An antibody at this site had to cover exposed hydrophobic side chains while accommodating the charged residues between them and the polar backbone of an adjoining loop. The surface, made of strands and loops with a tryptophan from a helix, belonged to a gamma-butyrobetaine hydroxylase-like N-terminal domain-containing protein from Acidithiobacillales.

Target sequence: MSDPRTQPLEIRPLMISRVMEVDWADGHTSRLTFEHLRVECPCAECKGHTPDQAQIVTGKEHVSVVEVVPVGHYAVQLHFSDGHNTGIFTWEYLRRLDAE

Starting antibody Fv: VH: QVQLVQSGAEVKKPGSSVKVSCKASGGTLLDYAVSWVRQAPGQGLEYLGWIDLYNGKTKYNEKFKGRVTITADKSTSTAYMELSSLRSEDTAVYYCARALHLIDGRFSIDYWGQGTMVTVSS VL: DVVMTQSPLSLPVTLGQPASISCRSSQSLLKLFGISDLYWFQQRPGQSPRRLIYKAANRASGVPDRFSGSGSGTDFTLKISRVEAEDVGVYYCMQSIQEPYTFGQGTKLEIK

In silico complex, binder last:
């Protein structure tokens, strides 16, 4: 059985507010700014293949999420307005980002 | 709390047109789509169409295509619905409702306006 | 068009007793994440509709916990555990899986 804390019901990119909202099955709604999502992109380009290769991503205050592509039943791939589209955001990762 | 505020009631003659406005109080509609739904007296709800206020895209229920026009003014964050060639059976309360495009291209409706009574009579 | 069928269309209930409203769709409402695109709205007398339940089972903000939704695919139920006077009105299910979006005929809930 899936954990309701990480089972998404709706995912809503809000272009003017520049946040992605996620409703979870436990009743919580995450509001993640597009900047936060871009800065914390988990892809190899941003985080490296090892912890010591991780990059600090800055200057993304104006980046938007322009497309959200489901990956199986466990994640989404986010396409950003700066052309970055290599990050796969699992439900667990999205929920963790909300706590930061 | 977001409230959708619609223009006031209208009495119209057959063959004329009506234009109803919809604007958010306590927020903006620019992140959202606006759907239009009508309810004839004593009847159920009937979907007319929508407009996405961010990009201006529209979609219409084919039953009303050719008579309904849905528009928006981004500078005032206001949606409009115009119904032409009015008939007596168009007498109804017309509601706007706030909606969001979901990641799979469908809508989620959350807040409704107070409704606008349009009466079509000779 | 997806046809939404509610039952019963008229529901007299004794105050304090449970109520149950059925909604059936002509095709499956299952889509993304295995969640059904089924909504419940309440329309109190003289008022506009208000969202009660989204995605079949999830209460909208401010909706009392005596309201619950269940079901999946084609068969859905709205339950009120203990009917109160303010629950009088018409209840509509709605599908948003396919345009045009369509509503059930409505169920008029009244206190006996």
């Amino acid at each position: 059985m899936s954990d309701p804390r990480t089972q998404p019901l709706e995912i809503r990119p809000l272009m003017i507010s520049r946040v992605m909202e996620v409703d979870w099955a436990d009743g919580h709604t995450s509001r993640l700014t597009f900047e936060h999502l871009r800065v914390e992109c988990p892809c190899a380009e941003c985080k490296g293949h090892t912890p010591d290769q991780a990059q600090i991503v800055t200057g993304k205050e104006h980046v938007s999420v322009v497309e959200v592509v489901p990956v199986g039943h466990y994640a989404v791939q986010l396409h950003f307005s700066d052309g970055h589209n290599t990050g796969i955001f699992t439900w667990e990762y999205l929920r963790r980002l909300d706590a930061e | 709390q977001v409230q959708l505020v619609q223009s006031g009631a209208e009495v119209k003659k057959p063959g004329s047109s009506v234009k109803v406005s919809c604007k958010a109080s306590g927020g903006t509609l620019l992140d959202y789509a606006v759907s239009w739904v009508r309810q004839a007296p004593g009847q159920g709800l009937e979907y007319l169409g929508w407009i996405d206020l961010y990009n201006g895209k529209t979609k219409y229920n084919e039953k009303f295509k050719g008579r309904v026009t849905i528009t928006a003014d981004k500078s005032t964050s206001t949606a409009y619905m115009e119904l032409s060639s009015l008939r007596s059976e168009d007498t109804a309360v017309y509601y706007c409702a706030r909606a969001l495009h979901l990641i799979d291209g469908r809508f989620s409706i959350d807040y409704w306006g107070q409704g606008t009574m349009v009466t079509v009579s000779s | 068009d997806v046809v939404m069928t509610q039952s019963p269309l008229s529901l007299p209930v004794t105050l304090g007793q449970p109520a149950s409203i059925s909604c059936r769709s002509s095709q499956s409402l299952l889509k993304l994440f295995g969640i059904s695109d089924l909504y419940w709205f309440q329309q109190r007398p003289g008022q506009s509709p208000r969202r009660l339940i989204y995605k079949a089972a999830n209460r909208a903000s401010g909706v009392p916990d005596r309201f619950s939704g269940s079901g999946s695919g084609t068969d859905f139920t709205l339950k009120i555990s203990r009917v109160e006077a303010e629950d009088v009105g018409v209840y509509y299910c709605m599908q948003s899986i396919q345009e045009p979006y369509t509503f059930g005929q409505g169920t008029k809930l009244e206190i006996k």

All structures and outcomes were computed from models of the interface, and none was measured. Numbering is sequential along each chain and follows no antibody scheme. Binder residues carry the prefix VH or VL, and residues without one are the target's. Each mutant was made from, and compared with, the current lead, which was initially the starting Fv.

VL F33->Y left predicted binding about the same, and the replacement was not kept. The phenylalanine in CDR-L1 had rested against a hydrophobic patch formed by P8, I11 and W91. Tyrosine retained only the W91 packing and added a backbone hydrogen bond with H73. Elsewhere, VL Y54 gained contact with L9, and VL Y39 lost its hydrogen bond to E10. The gains and losses may have cancelled.

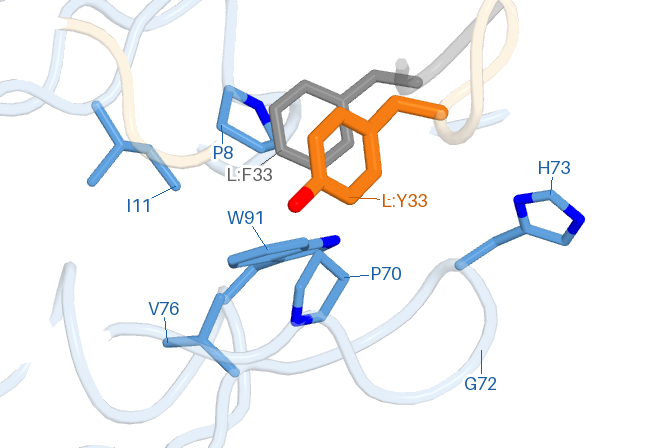
VL F33->Y is shown with the old side chain in gray, the new one in orange and target residues, including P8, I11, H73 and W91, in blue. Each close-up shows one of several predicted models, with close polar atoms joined by dashes; only those that persist from model to model count as bonds in the text.

The VL K55->N mutant ranked level with the current lead, which stayed in place. In CDR-L2, lysine had lain against E10, whereas asparagine hydrogen-bonded to the backbone of L9. VH R106 also bonded to that backbone and VH Y32 met L14, while the bond from VL Y39 to E10 disappeared. The new contacts seemed to compensate for removing a positive charge beside the glutamate.

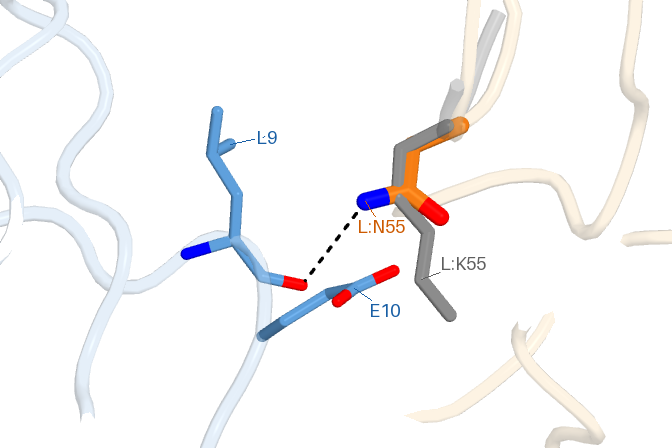
VL K55->N is shown with target residues L9 and E10.

VL K55->Y ranked worse and was set aside. The modelled complex had no reliable pose, so nothing could be said about what replaced the lysine's contact with E10. A rigid aromatic ring may have fitted poorly where flexible lysine and small asparagine had both been accommodated.

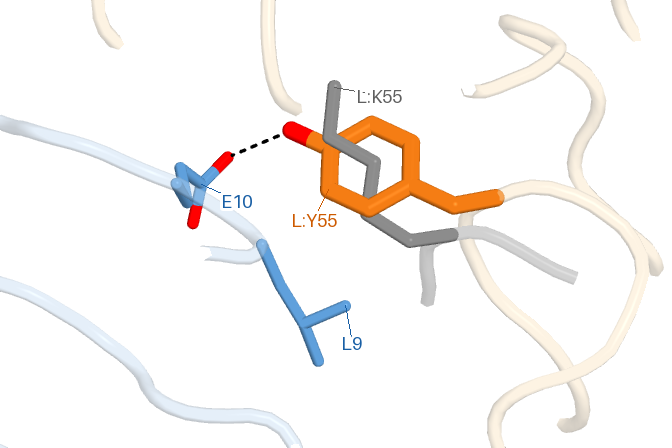
VL K55->Y appears beside target residues L9 and E10.

With VH H101->V, predicted binding was stronger, and this mutant became the current lead. The histidine in CDR-H3 had made no consistent contact with the target, and valine only grazed I11, R12 and P13. The clearer changes lay elsewhere: VH L102 gained packing against R12 and VL F33 against L9, although VL Y39 lost its hydrogen bond to E10. Because beta-branched residues favor an extended backbone, valine may have helped by shaping the loop and positioning its neighbors.

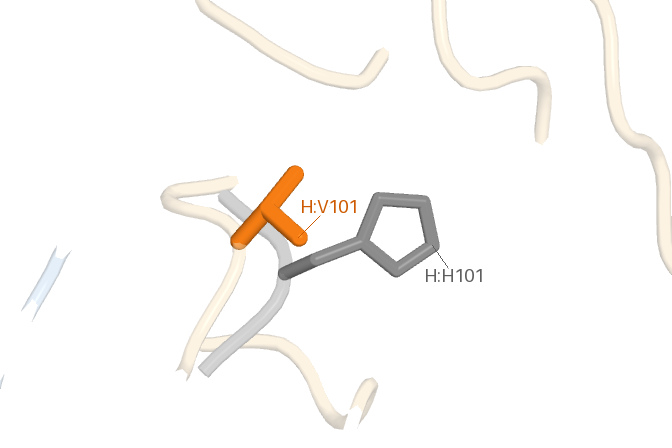
VH H101->V is shown with no target residue near enough to draw.

VL I35->L gave a better predicted binder and was carried forward alongside VH V101. Both isomers packed against L9 from CDR-L1, so the contacts did not explain the difference. Moving the branch one carbon farther from the backbone may have allowed a more comfortable fit against the target's leucine, with little change in size or hydrophobicity.

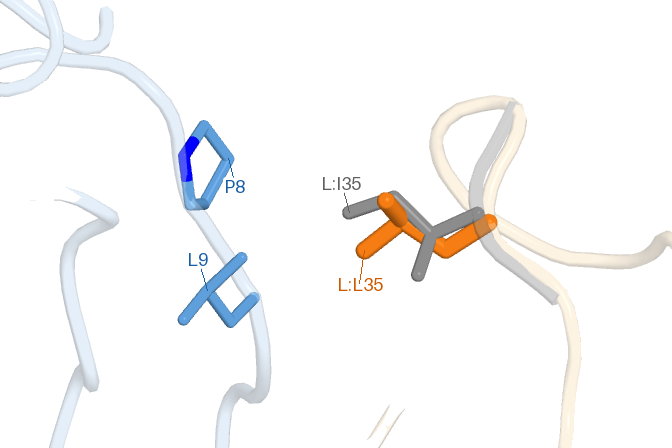
VL I35->L is drawn with target residues P8 and L9.

The replacement VL L32->D was predicted to destabilize the complex and was dropped. In the current lead, this CDR-L1 leucine made only glancing contact with P70, as did the aspartate. The likely cost was chemical: a carboxylate near a proline ring can lose some of its surrounding water without receiving a hydrogen bond in return.

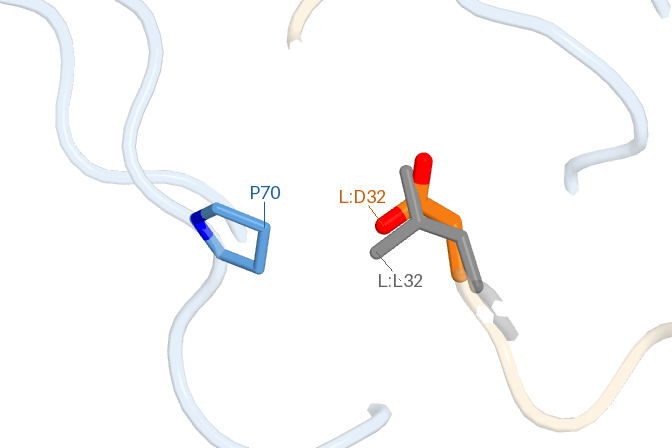
VL L32->D is shown next to target residue P70.

VL Y39->F made no appreciable difference by the score, so tyrosine stayed. Either ring lay at the very edge of contact with E10. The tyrosine's hydrogen bond to that glutamate, present in the starting Fv, was already absent from the current lead, which probably explained why the hydroxyl was dispensable.

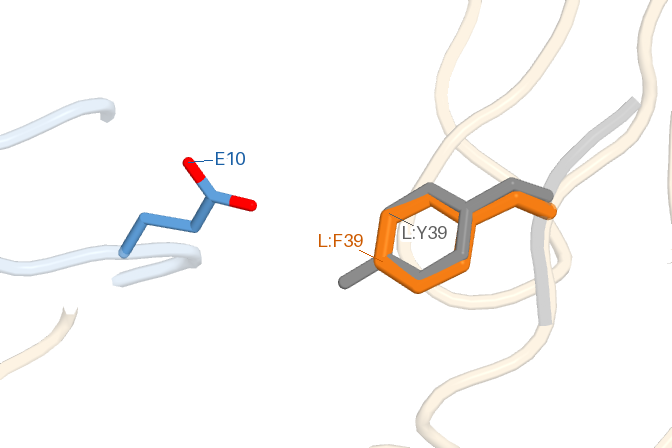
VL Y39->F appears with target residue E10.

For VH D31->V, predicted binding was far weaker. The aspartate in CDR-H1 had packed against L14 and I16 while hydrogen-bonding to the backbone of M15, I16 and S17 and to the S17 side chain. A carboxylate is well suited to gathering backbone NH groups and a serine hydroxyl in such a loop. The mutant could not be placed on the target with confidence, but valine's side chain can accept no hydrogen bonds, and losing that network was the probable cause.

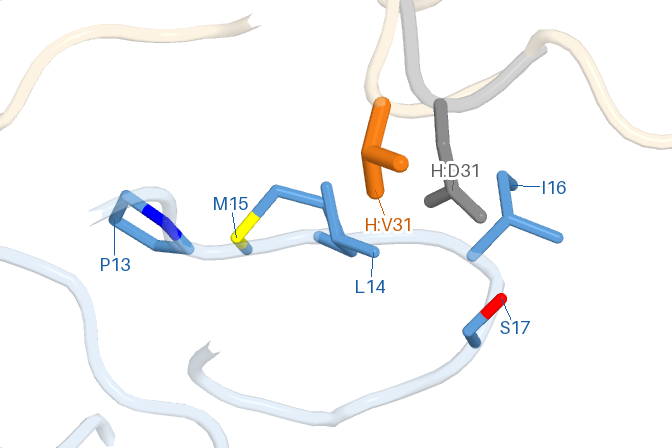
VH D31->V is laid onto the earlier design's pose, with target residues P13, L14, M15, I16 and S17.

VH D31->P ranked far worse, and the current lead kept its aspartate. This model also gave no trustworthy pose. Proline lacks the carboxylate that had engaged the loop from M15 to S17, and its ring may additionally have distorted CDR-H1. Large losses with two different nonpolar residues suggested that the aspartate's polar bonds mattered more than its packing.

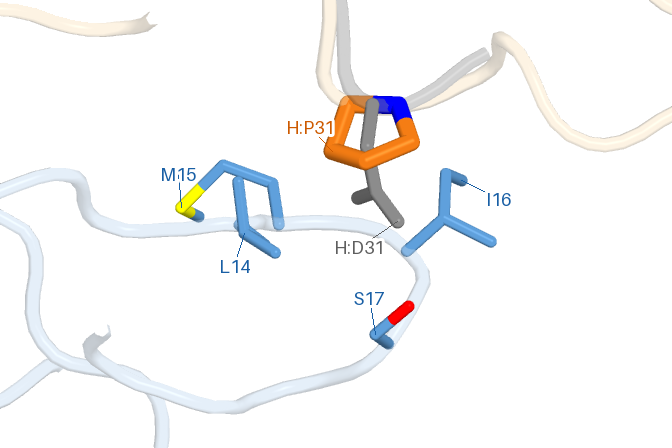
VH D31->P is superimposed on the earlier design's pose, beside target residues L14, M15, I16 and S17.

The VH Y54->H mutant was a comparable predicted binder and did not displace the current lead. Tyrosine in CDR-H2 had covered M15 and I16, while the smaller histidine ring packed against M15 alone. The I16 contact appeared to be worth little from this position, perhaps because VH L30 and VH D31 also lay against that residue.

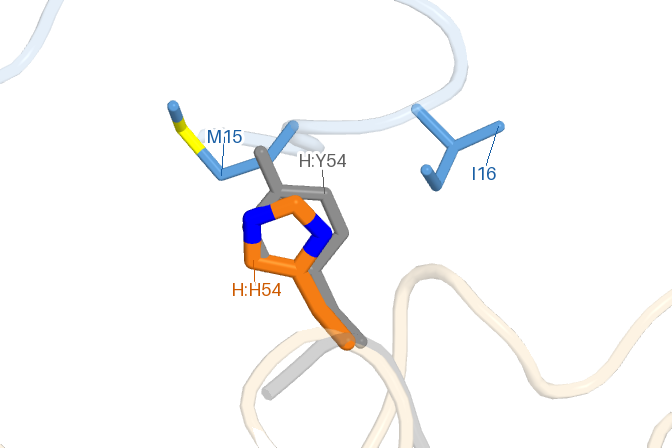
VH Y54->H is shown with target residues M15 and I16.

VL K55->T was inferior by the score, and lysine was retained. Threonine gave up the packing against E10 and only brushed L9, although VL L32 settled more firmly against P70. Unlike asparagine in the starting background, it formed no hydrogen bond to the L9 backbone. Together with the tyrosine mutant, this suggested that the position needed either lysine beside the glutamate or a compact residue able to make a substitute polar contact.

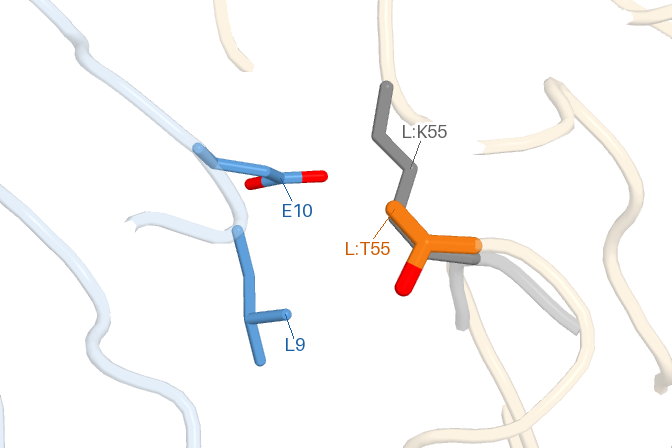
VL K55->T is drawn alongside target residues L9 and E10.

VH L100->G was predicted to stabilize the complex, and it joined VH V101 and VL L35 in the current lead. The leucine in CDR-H3 had packed against R12, which glycine scarcely reached. New packing appeared in both chains, however, between VH Y32 and L14 and between the framework residue VL Y54 and D23. Removing the side chain, or freeing the backbone, may have let the Fv seat itself better, a benefit that apparently outweighed the direct contact it cost.

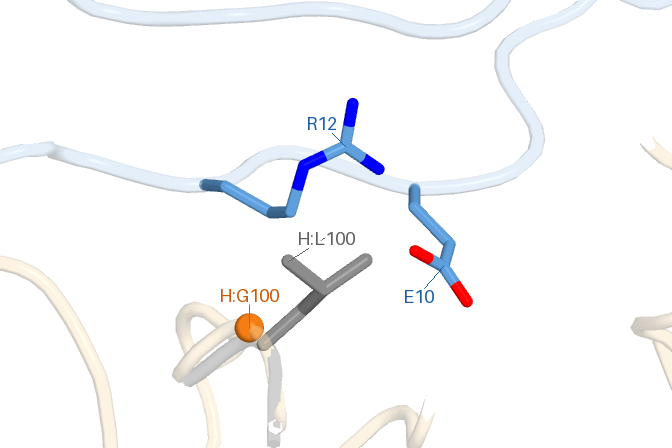
VH L100->G is shown with target residues E10 and R12.

VH V101->A produced a poorer predicted binder and was not adopted. Alanine made the same marginal contacts as valine with I11, R12 and P13, but the adjacent VH L102 no longer packed against R12. That contact had arrived with valine, so its loss supported the idea that this position acted through the conformation of CDR-H3.

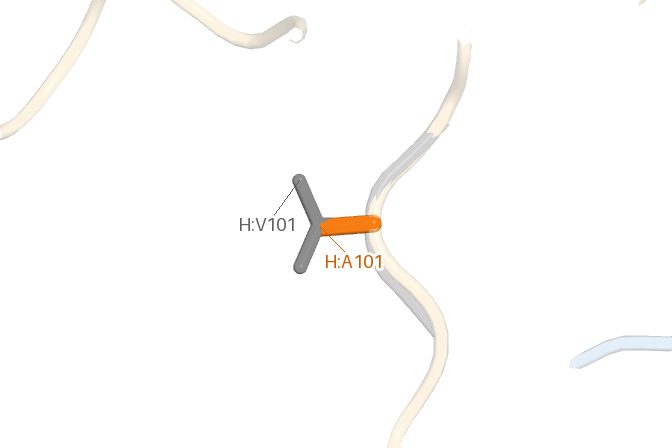
VH V101->A appears without target residues, as none lay close enough to draw.

Predicted binding was essentially unchanged by VH Y54->N, and the current lead stood. Asparagine only skimmed M15 and I16, where tyrosine had packed against both. The contacts of VH Y32 with L14 and of VL Y54 with D23 were also lost. The CDR-H2 ring therefore seemed unnecessary, and the result cautioned against crediting those other contacts alone for the benefit of VH G100.

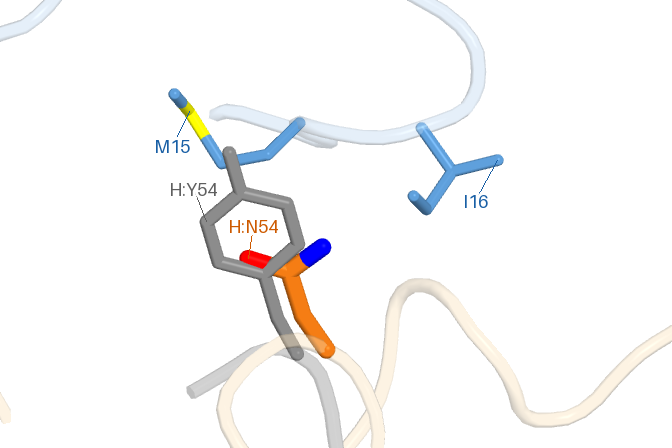
VH Y54->N is drawn with target residues M15 and I16.

The VH V101->I mutant ranked about the same, so valine remained. Isoleucine stayed at the fringe of I11, R12 and P13, and no contacts changed elsewhere. Valine had outranked both histidine and alanine and was now matched by another beta-branched hydrophobic residue. This pattern pointed to branching near the backbone as the useful property.

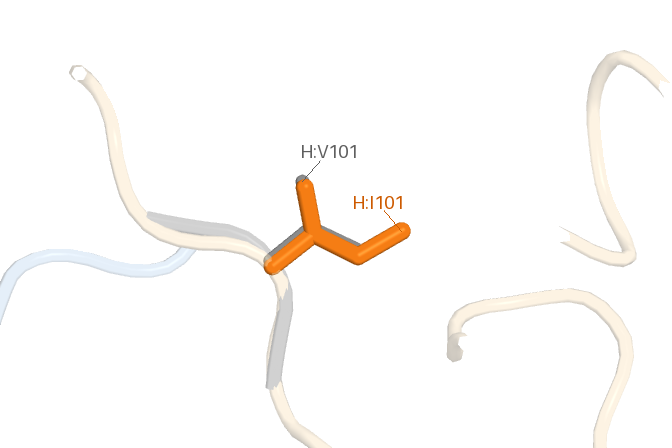
VH V101->I is shown with no target residue within drawing distance.

VH L102->Y was far inferior by the score and was discarded. Leucine in CDR-H3 had lain across E10 and R12, whose side chains both offer methylene groups beneath their charged tips. Tyrosine kept the E10 packing and added a hydrogen bond to it, but lost R12. Packing also disappeared between VH I103 and P13, VL F33 and L9, and VL Y54 and D23. The larger ring probably disturbed the seating of both chains by more than a new hydrogen bond could repay.

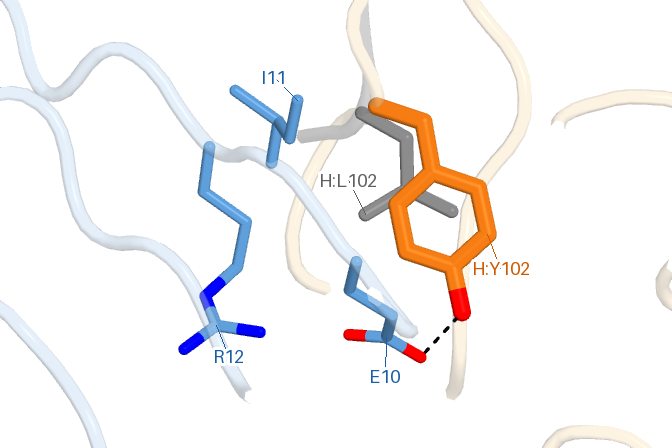
VH L102->Y appears with target residues E10, I11 and R12.

With VH L102->G, predicted binding was weaker, and leucine was kept. Glycine made only faint contact with E10, I11 and R12. In addition, VH Y32 came away from L14, VL F33 from L9 and VL Y54 from E10. The position seemed to suit a medium-sized aliphatic side chain, with an empty space less costly than the bulk of tyrosine.

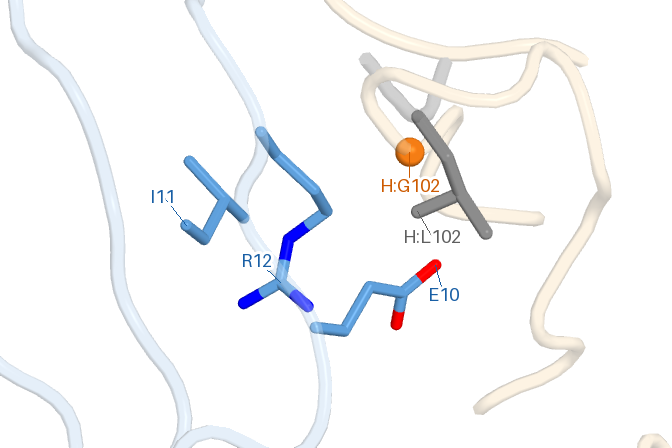
VH L102->G is shown beside target residues E10, I11 and R12.

VL K31->H had a neutral effect on the ranking and was not carried forward. Neither lysine nor histidine made a persistent target contact from this CDR-L1 position, consistent with a side chain outside the interface. VH Y32 lost its packing against L14, again without an evident penalty.

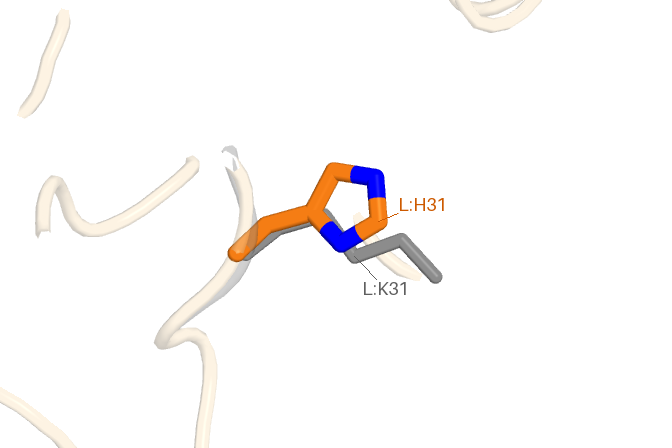
VL K31->H is drawn with no target residue close enough to include.

The best design of the series combined VH H101->V, VL I35->L and VH L100->G. It ranked far better than the starting Fv, and its interface was predicted with confidence.

Final Fv sequence: VH: QVQLVQSGAEVKKPGSSVKVSCKASGGTLLDYAVSWVRQAPGQGLEYLGWIDLYNGKTKYNEKFKGRVTITADKSTSTAYMELSSLRSEDTAVYYCARAGVLIDGRFSIDYWGQGTMVTVSS VL: DVVMTQSPLSLPVTLGQPASISCRSSQSLLKLFGLSDLYWFQQRPGQSPRRLIYKAANRASGVPDRFSGSGSGTDFTLKISRVEAEDVGVYYCMQSIQEPYTFGQGTKLEIK

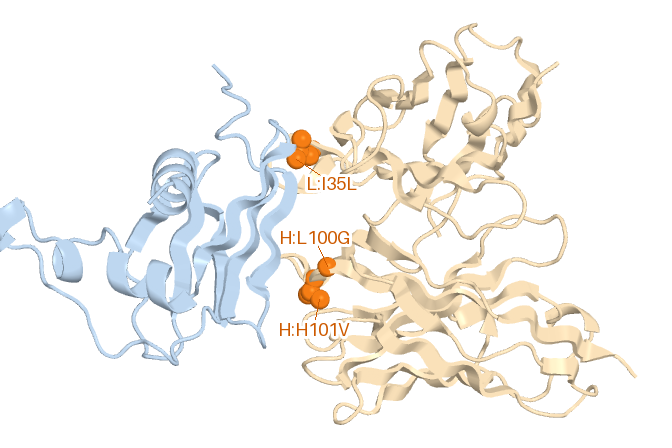
The whole final complex is shown with the target in pale blue, the binder in pale orange and the side chains that differ from the start as orange spheres.

The predictions favored a binder that paired a polar anchor on the target's loop with closely fitted packing along its strand. The anchor was VH D31, whose carboxylate engaged M15, I16 and S17. Along the strand, they favored leucine at VH 102 across E10 and R12, preceded by glycine at VH 100 and valine or isoleucine at VH 101. In the final model, VH I103 paired its backbone with that of I11 and packed against I11, P13, V68 and P70, while VH S108 bonded to E10 and VL Y54 to D23, although none of these binder residues was varied.

On the VL side, the preferred arrangement placed leucine at VL 35 against L9, an aromatic ring at VL 33 against W91, and lysine at VL 55 beside E10, with asparagine an equal alternative in the starting background. VH 54, VL 31 and VL 39 tolerated the replacements tried. The predictions argued most strongly against a nonpolar residue at VH 31 or tyrosine at VH 102. They also disfavored cutting back the side chains at VH 101 or VH 102, placing aspartate at VL 32 near P70, and using threonine or tyrosine at VL 55.